Scientist: What surface does this nanobody cover on TrmK, the tRNA (adenine(22)-N(1))-methyltransferase from Mycoplasmoides?

The target sequence is: MSKKINFICELIPKIEHNLIIDVGCDHGYLSIKLIENKQSKLVINIDNKKEPLNNAIQNVIRHNYQTQIINILNDGLKNLNQKINFCIPNPNYIVIAGIGTNAIIKILQNDNFSIKETNFILQSEGNINQLKNYLKTNNFEIKNEINKIIKERNFNFILMKKL

The starting nanobody is: EVQLVESGGGLVQPGGSLRLSCAASGFTSRIFYMAWFRQAPGKEREFVAESFVFESEPYGASVVGRFTMSRDDSKNTVYLQMNSLRAEDTAVYYCAALVFVGPREVETYWGQGTLVTVSS

This is the structural model for those sequences.
């Protein structure tokens, strides 16, 4: 299990939240760890590519977490409620990690979760200053920025909310 | 009172077919997710099939191509069509549902199960 995944779990309070969403879920390891840690009742994994999402699906099945981790094929958060014909409640946390700044910005431009109470955890593999500038000029409030060295690599995490 | 009630189980010969139903009642909001599981004697509960409100995929590896799940949202009911049944399909089949019971509250409900026996 990645040390990056463990660190993201540390950024989320050690209480059982109602709903956490992981956009760009890769193999779904974050969702599995969050359920194991009892940090969420439900996690929704989103990926726009079928193969990464299928890996997450198989890992969820392997852990027998099908009633606690739901996997959805979607272009970020774009039209999610309309596509699934269901109004998902506002999550406590949305994690967008391990992708480039332009991809993160595109995901954030969706308006599906226009609620100030949702906390975002962002980890960009791209230009961090570009991301921060976007957030500051587009009604987001950066609550914290953390640089963490994991296996000799520097990772930047931004915790923020929508205004 | 919120309930999930499975039905349609019974005794069937190998190669035969059964259709299971799971009817949900007492829910005040739309069910987000429903799934079928099964449990054979002495084994852990095994995933069979799931349905979101928008699509019915995936299936467990042991039943792919033989079982088909469908959903009738107007009745809050899911079905499991089981074809080409084998002795290894003998189990109690359970229905599960995820429901958002409040703006920040999700609950999982389980039915009591229906027994499927595949035997000559």
């Amino acid at each position: 299990m990645s040390k990056k995944i463990n660190f993201i779990c540390e950024l989320i309070p050690k209480i059982e939240h109602n709903l956490i969403i992981d956009v760009g879920c890769d193999h779904g390891y974050l969702s599995i760890k969050l359920i194991e840690n009892k940090q969420s009742k439900l996690v929704i994994n989103i990926d726009n590519k079928k193969e990464p999402l299928n890996n997450a699906i198989q890992n969820v099945i392997r852990h027998n977490y099908q009633t606690q981790i739901i996997n959805i094929l979607n272009d970020g958060l774009k039209n999610l409620n309309q596509k699934i014909n269901f109004c998902i409640p506002n999550p406590n946390y949305i994690v967008i990690a391990g992708i480039g700044t332009n991809a993160i910005i595109k995901i954030l431009q969706n308006d599906n979760f226009s609620i100030k109470e949702t906390n975002f955890i962002l980890q960009s593999e791209g230009n961090i200053n570009q991301l921060k500038n976007y957030l500051k000029t587009n009604n987001f409030e950066i609550k914290n920025e953390i640089n963490k060295i994991i296996k000799e690599r520097n990772f930047n995490f931004i915790l923020m909310k929508k205004l | 009172e919120v309930q999930l009630v499975e039905s349609g189980g019974g005794l069937v010969q190998p190669g035969g077919s059964l259709r299971l139903s799971c009817a949900a009642s007492g829910f005040t909001s739309r069910i987000f997710y429903m799934a079928w599981f099964r449990q054979a004697p002495g084994k852990e509960r095994e995933f069979v099939a799931e349905s979101f409100v928008f699509e019915s995929e995936p299936y467990g590896a042991s039943v792919v191509g033989r079982f088909t799940m469908s959903r009738d949202d107007s009745k809050n009911t899911v079905y499991l069509q089981m074809n080409s049944l084998r002795a290894e399909d003998t189990a109690v089949y359970y229905c599960a549902a995820l429901v958002f019971v409040g703006p920040r509250e999700v609950e999982t409900y389980w039915g009591q199960g229906t027994l499927v026996t595949v035997s000559s």

Colleague: It covers a largely hydrophobic patch of strands and neighboring helices, bordered by loops that offer polar side chains and backbone groups. All the structures and changes in binding here come from computation, not measurement. Numbering runs sequentially along each chain, without an antibody scheme, and each round is compared with the baseline, the best design so far.

Scientist: What does F54L do in the nanobody's CDR2?

Colleague: It is expected to hurt, so the baseline stays. F54 rests against the target's I72 and I84. The leucine variant has no reliably modelled binding arrangement, so its contacts cannot explain the loss.

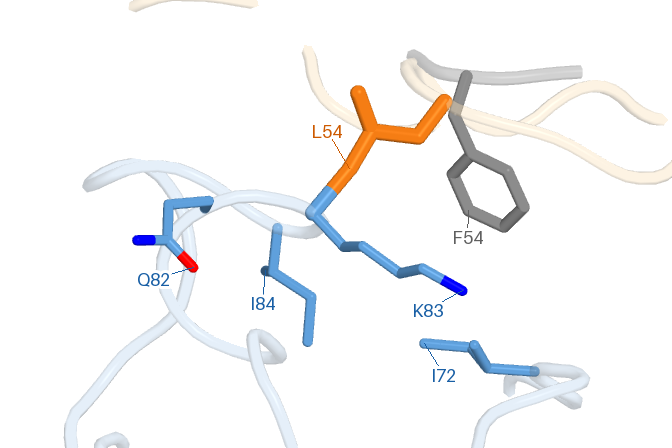
F54L near target I72 and I84, with the old side chain gray, the new one orange and target residues blue. Here and below, any dashes link polar atoms that lie close in one sampled model; the text goes by what most predictions agree on, which may be fewer bonds.

Scientist: And L98T, in CDR3?

Colleague: That is predicted to boost binding and becomes the baseline. Leucine lies against target T67 and I70, whereas threonine hydrogen-bonds to the T67 backbone. That bond may anchor the loop, although the binder's E105 and V106 lose their backbone bonds to target N18.

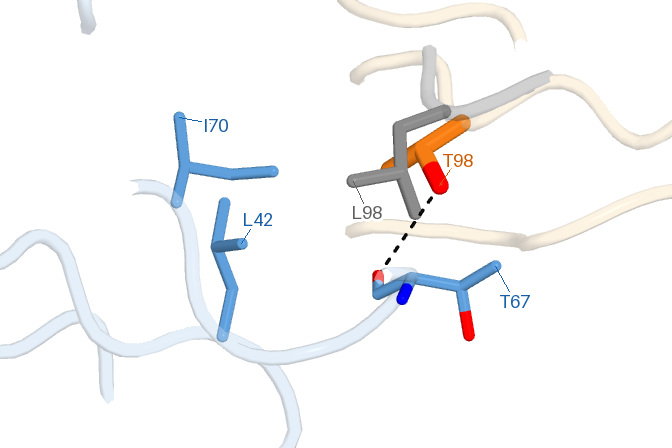
L98T beside target L42, T67 and I70.

Scientist: How about F52I, in CDR2?

Colleague: Predicted binding is about the same, and the mutation is not kept. Phenylalanine touches target I70 and I72, isoleucine only I70, which suggests the ring is dispensable here.

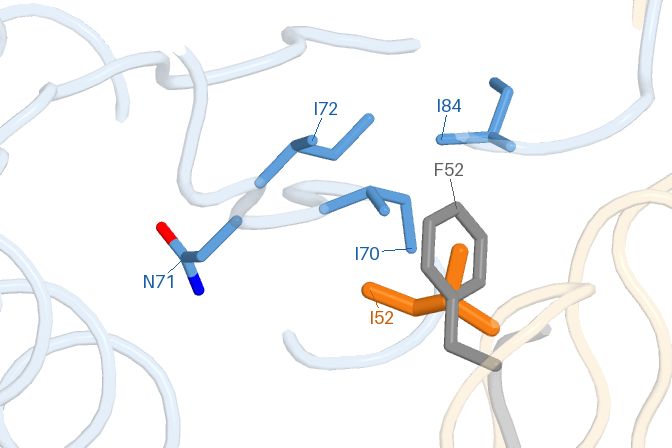
F52I with target I70, I72 and I84.

Scientist: What if F52V comes with F54G?

Colleague: The pair is expected to help, and both carry forward. Valine still reaches target I70 and I72, while glycine gives up the ring's contacts with I72 and K83 and only grazes I84. Binder F32 gains target I44. Since leucine at 54 fares poorly, glycine's flexibility may matter more than simple shrinkage, but neither mutation is tested alone.

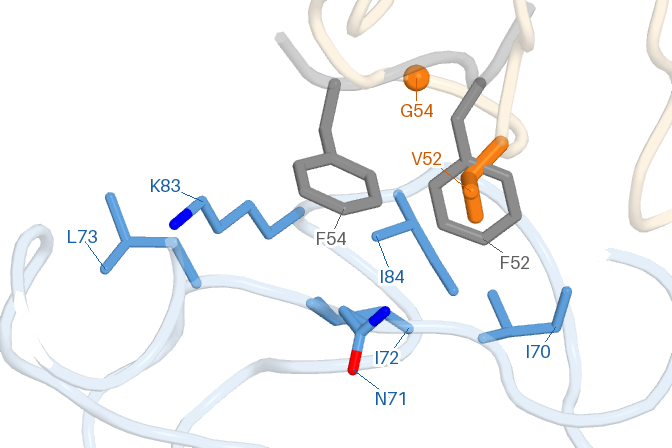
F52V and F54G near target I70, I72, K83 and I84.

Scientist: What about F32Y in CDR1 with E55L in CDR2?

Colleague: They are predicted to diminish binding sharply and are dropped. F32 nestles among target L42, I44, I70, F86 and I88; tyrosine keeps only I70 and F86. L55 picks up target I84, but the nanobody shifts and its T98 loses the backbone bond. A hydroxyl may be costly in such greasy surroundings.

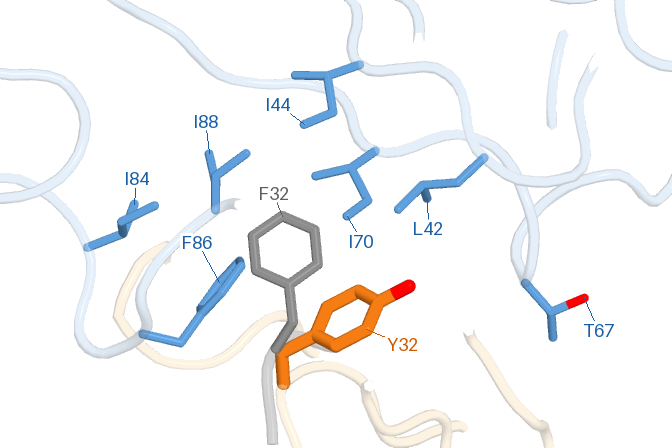
F32Y among target L42, I44, I70, F86 and I88.

Scientist: And F32Y paired with P103L, in CDR3?

Colleague: This is expected to hurt badly too, leaving the baseline unchanged. P103 only brushes target P89, and the variant cannot be placed on the target with confidence. Suspicion falls on the shared tyrosine, without isolating it.

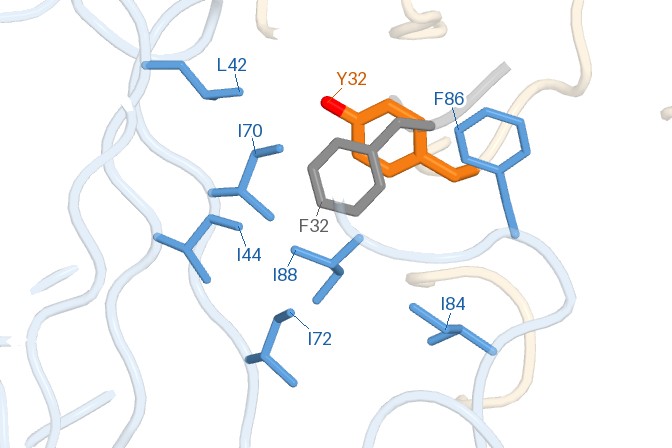
F32Y with target I44, I70, I72 and F86.

Scientist: What comes of S29R in CDR1 plus T108V in CDR3?

Colleague: Together they are predicted to boost binding, and they join the baseline. Neither residue at 29 makes a lasting contact, and valine lies against target T67 as threonine does. Replacing a hydroxyl with a methyl might ease burial, but the contacts don't explain the gain.

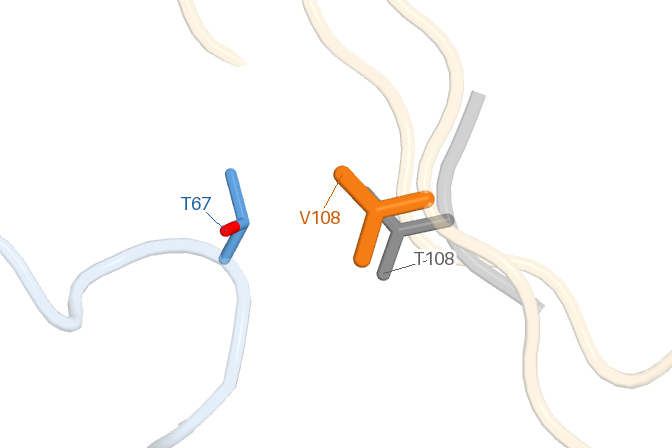
T108V next to target T67.

Scientist: Suppose a round combines F32Y with V52L.

Colleague: That is expected to hurt greatly, and neither is kept. In the baseline, F32 sits in the target's hydrophobic cluster and V52 touches target I70; the variant has no dependable placement. Every pairing with F32Y fares badly, which points to a need for an unadorned ring, though the partner mutations could contribute.

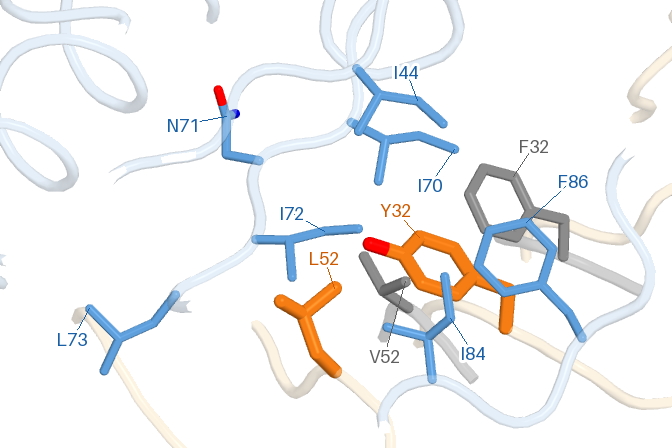
F32Y and V52L near target I44, I70, I72 and F86.

Scientist: How do P103G and E105L fare in CDR3?

Colleague: They are expected to help and form the new baseline. Position 103 trades a glancing touch on target H17 for one on P89. Leucine at 105 lies against H17, as glutamate does, while binder R104 loses its salt bridge to target E117. A more pliable loop or a less polar neighbor for H17 could outweigh that loss.

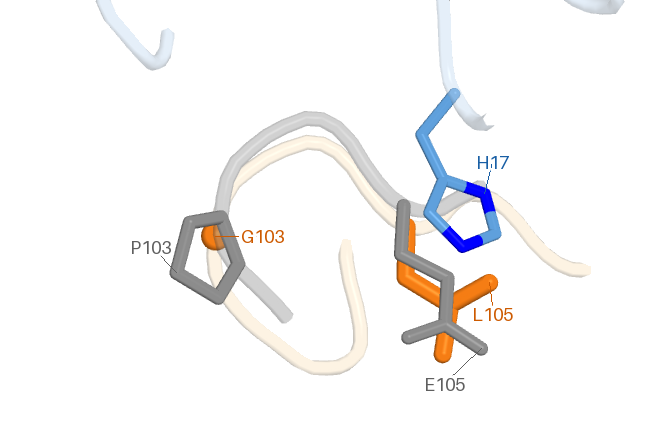
E105L and P103G beside target H17.

Scientist: What about Y33I in CDR1 with R104F in CDR3?

Colleague: The combination is predicted to diminish binding steeply and is discarded. Y33 hydrogen-bonds to the target's Q66 backbone and leans on Q66, T67 and I70; isoleucine retains only T67. R104 hydrogen-bonds to target N92 and the N90 backbone, whereas F104 settles against N18 and P89, bonding to N18 through its backbone. The nanobody shifts, perhaps because neither new side chain can hydrogen-bond.

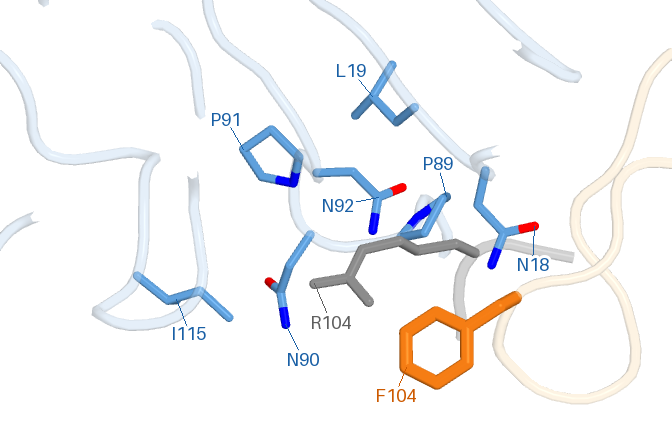
R104F near target N18, P89, N90 and N92.

Scientist: And E55Q by itself?

Colleague: It is expected to make little difference, so the baseline keeps E55. Glutamate scarcely reaches target L73, while glutamine bonds to that residue's backbone and touches I72. Added contacts do not guarantee a better prediction.

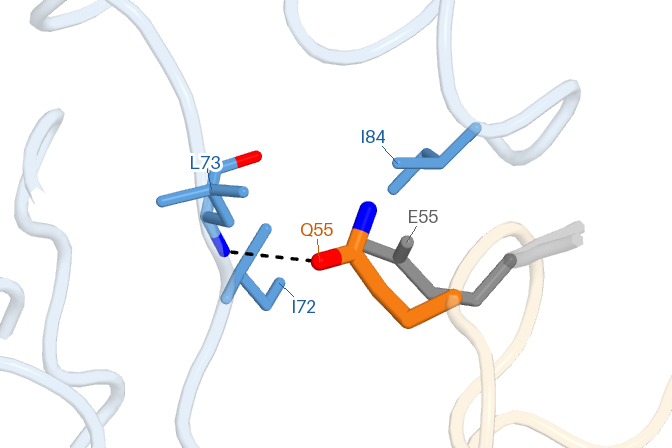
E55Q with target I72, L73 and I84.

Scientist: What happens with R29E and R30Y, both in CDR1?

Colleague: They are expected to hurt severely, and both arginines stay. R30 hydrogen-bonds to the target's N85 backbone and rests on F86, but tyrosine holds no stable contact. Position 29 makes none either way. Losing R30's grip is a plausible cause, though the loop's charge changes too.

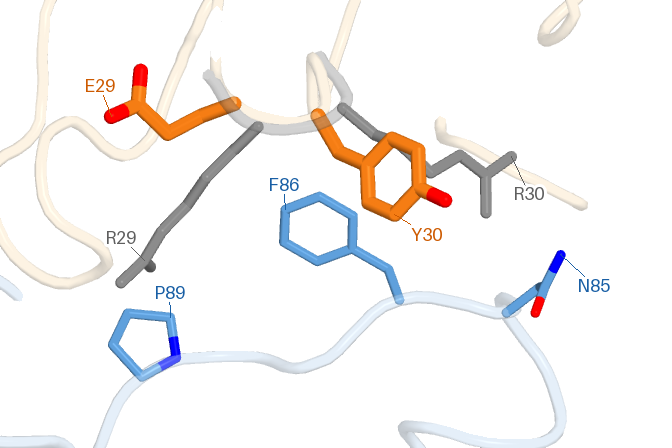
R30Y and R29E near target N85, F86 and P89.

Scientist: And I31P, next door?

Colleague: Alone, it is predicted to diminish binding greatly, and it is rejected. Isoleucine merely skims target F86, and proline makes no lasting contact. However, binder R30 loses target N85 and F86, and binder F32 loses I44. Proline restricts the backbone and lacks an amide hydrogen, so it probably distorts the loop that positions its neighbors.

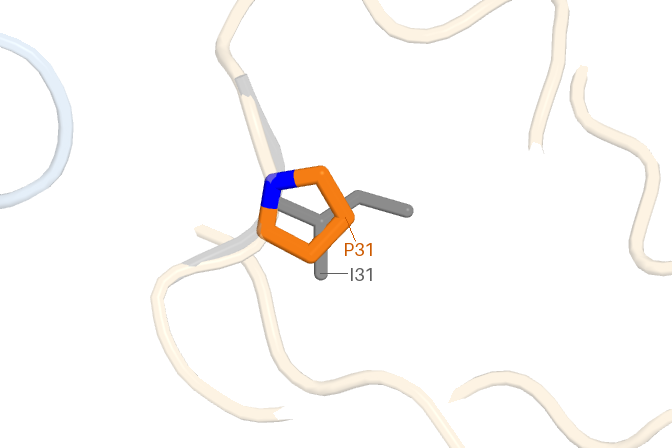
I31P, with no target residue close enough to draw.

Scientist: How does R29P with Y33D turn out?

Colleague: It is expected to hurt substantially, so the baseline stands. R29 has no stable contact to lose, but Y33 covers target Q66, T67 and I70. No trustworthy arrangement emerges for the variant; either a constrained CDR1 or a small charged group replacing the ring could be responsible.

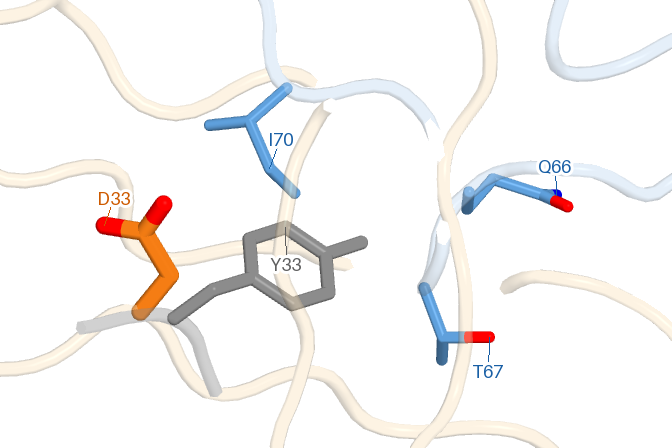
Y33D laid onto the earlier design's pose, beside target Q66, T67 and I70.

Scientist: What about E55Q together with P58T, in CDR2?

Colleague: This pair is predicted to boost binding and is adopted. Glutamine bonds to the target's L73 backbone and lies against I72 and L73. Threonine reaches target I57, which the baseline's proline does not, and binder R29 gains a bond to the target's C87 backbone. Since E55Q alone is neutral, P58T seems to make the difference, by itself or in cooperation.

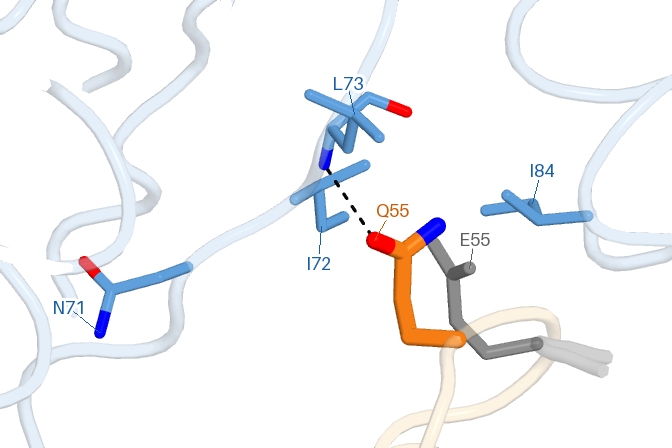
E55Q beside target N71, I72 and L73.

Scientist: And T98I, in CDR3?

Colleague: Predicted binding hardly moves, and threonine stays. Isoleucine exchanges the bond to the target's T67 backbone for packing against L42, T67 and I70, while binder R29 loses its bond to C87. The gains and losses may cancel, so a hydrogen bond is apparently not the only option at 98.

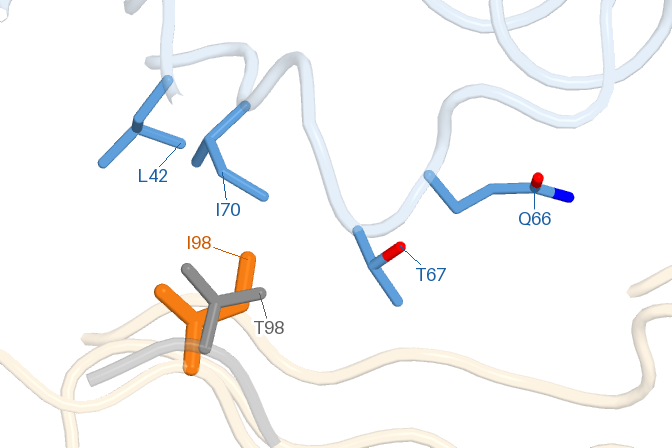
T98I among target L42, T67 and I70.

Scientist: Which design comes out best overall?

Colleague: The one carrying S29R, F52V, F54G, E55Q, P58T, L98T, P103G, E105L and T108V. Together these are predicted to boost binding greatly over the start, with a confidently modelled interface.

Its sequence is: EVQLVESGGGLVQPGGSLRLSCAASGFTRRIFYMAWFRQAPGKEREFVAESVVGQSETYGASVVGRFTMSRDDSKNTVYLQMNSLRAEDTAVYYCAATVFVGGRLVEVYWGQGTLVTVSS

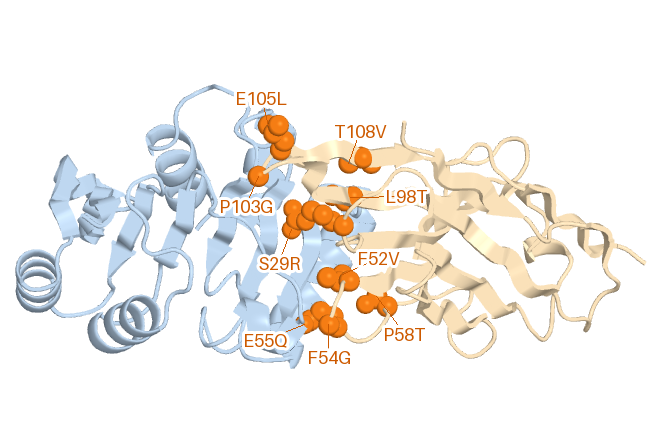
The whole final complex, with the target pale blue, the binder pale orange and side chains that differ from the start as orange spheres.

Scientist: So what does this target want from a binder?

Colleague: The predictions favor a hydrophobic center ringed by hydrogen bonds, many to the target's backbone. Binder F32 sits among target I44, I70, I72, F86 and I88, and binder F100, never varied, covers L19, L42, F86 and P89. Around them, they favor arginine at 30 for target N85, tyrosine at 33 for Q66, and arginine at 104 for the N90 loop.

In CDR2, they favor small residues at 52 and 54 together, and glutamine at 55 paired with threonine at 58. Beside target T67, threonine or isoleucine at 98, both branched near the backbone, appears preferable to leucine. They argue against proline at 31 and, on the evidence of paired mutations only, against tyrosine at 32 or the replacements tried for R30, Y33 and R104.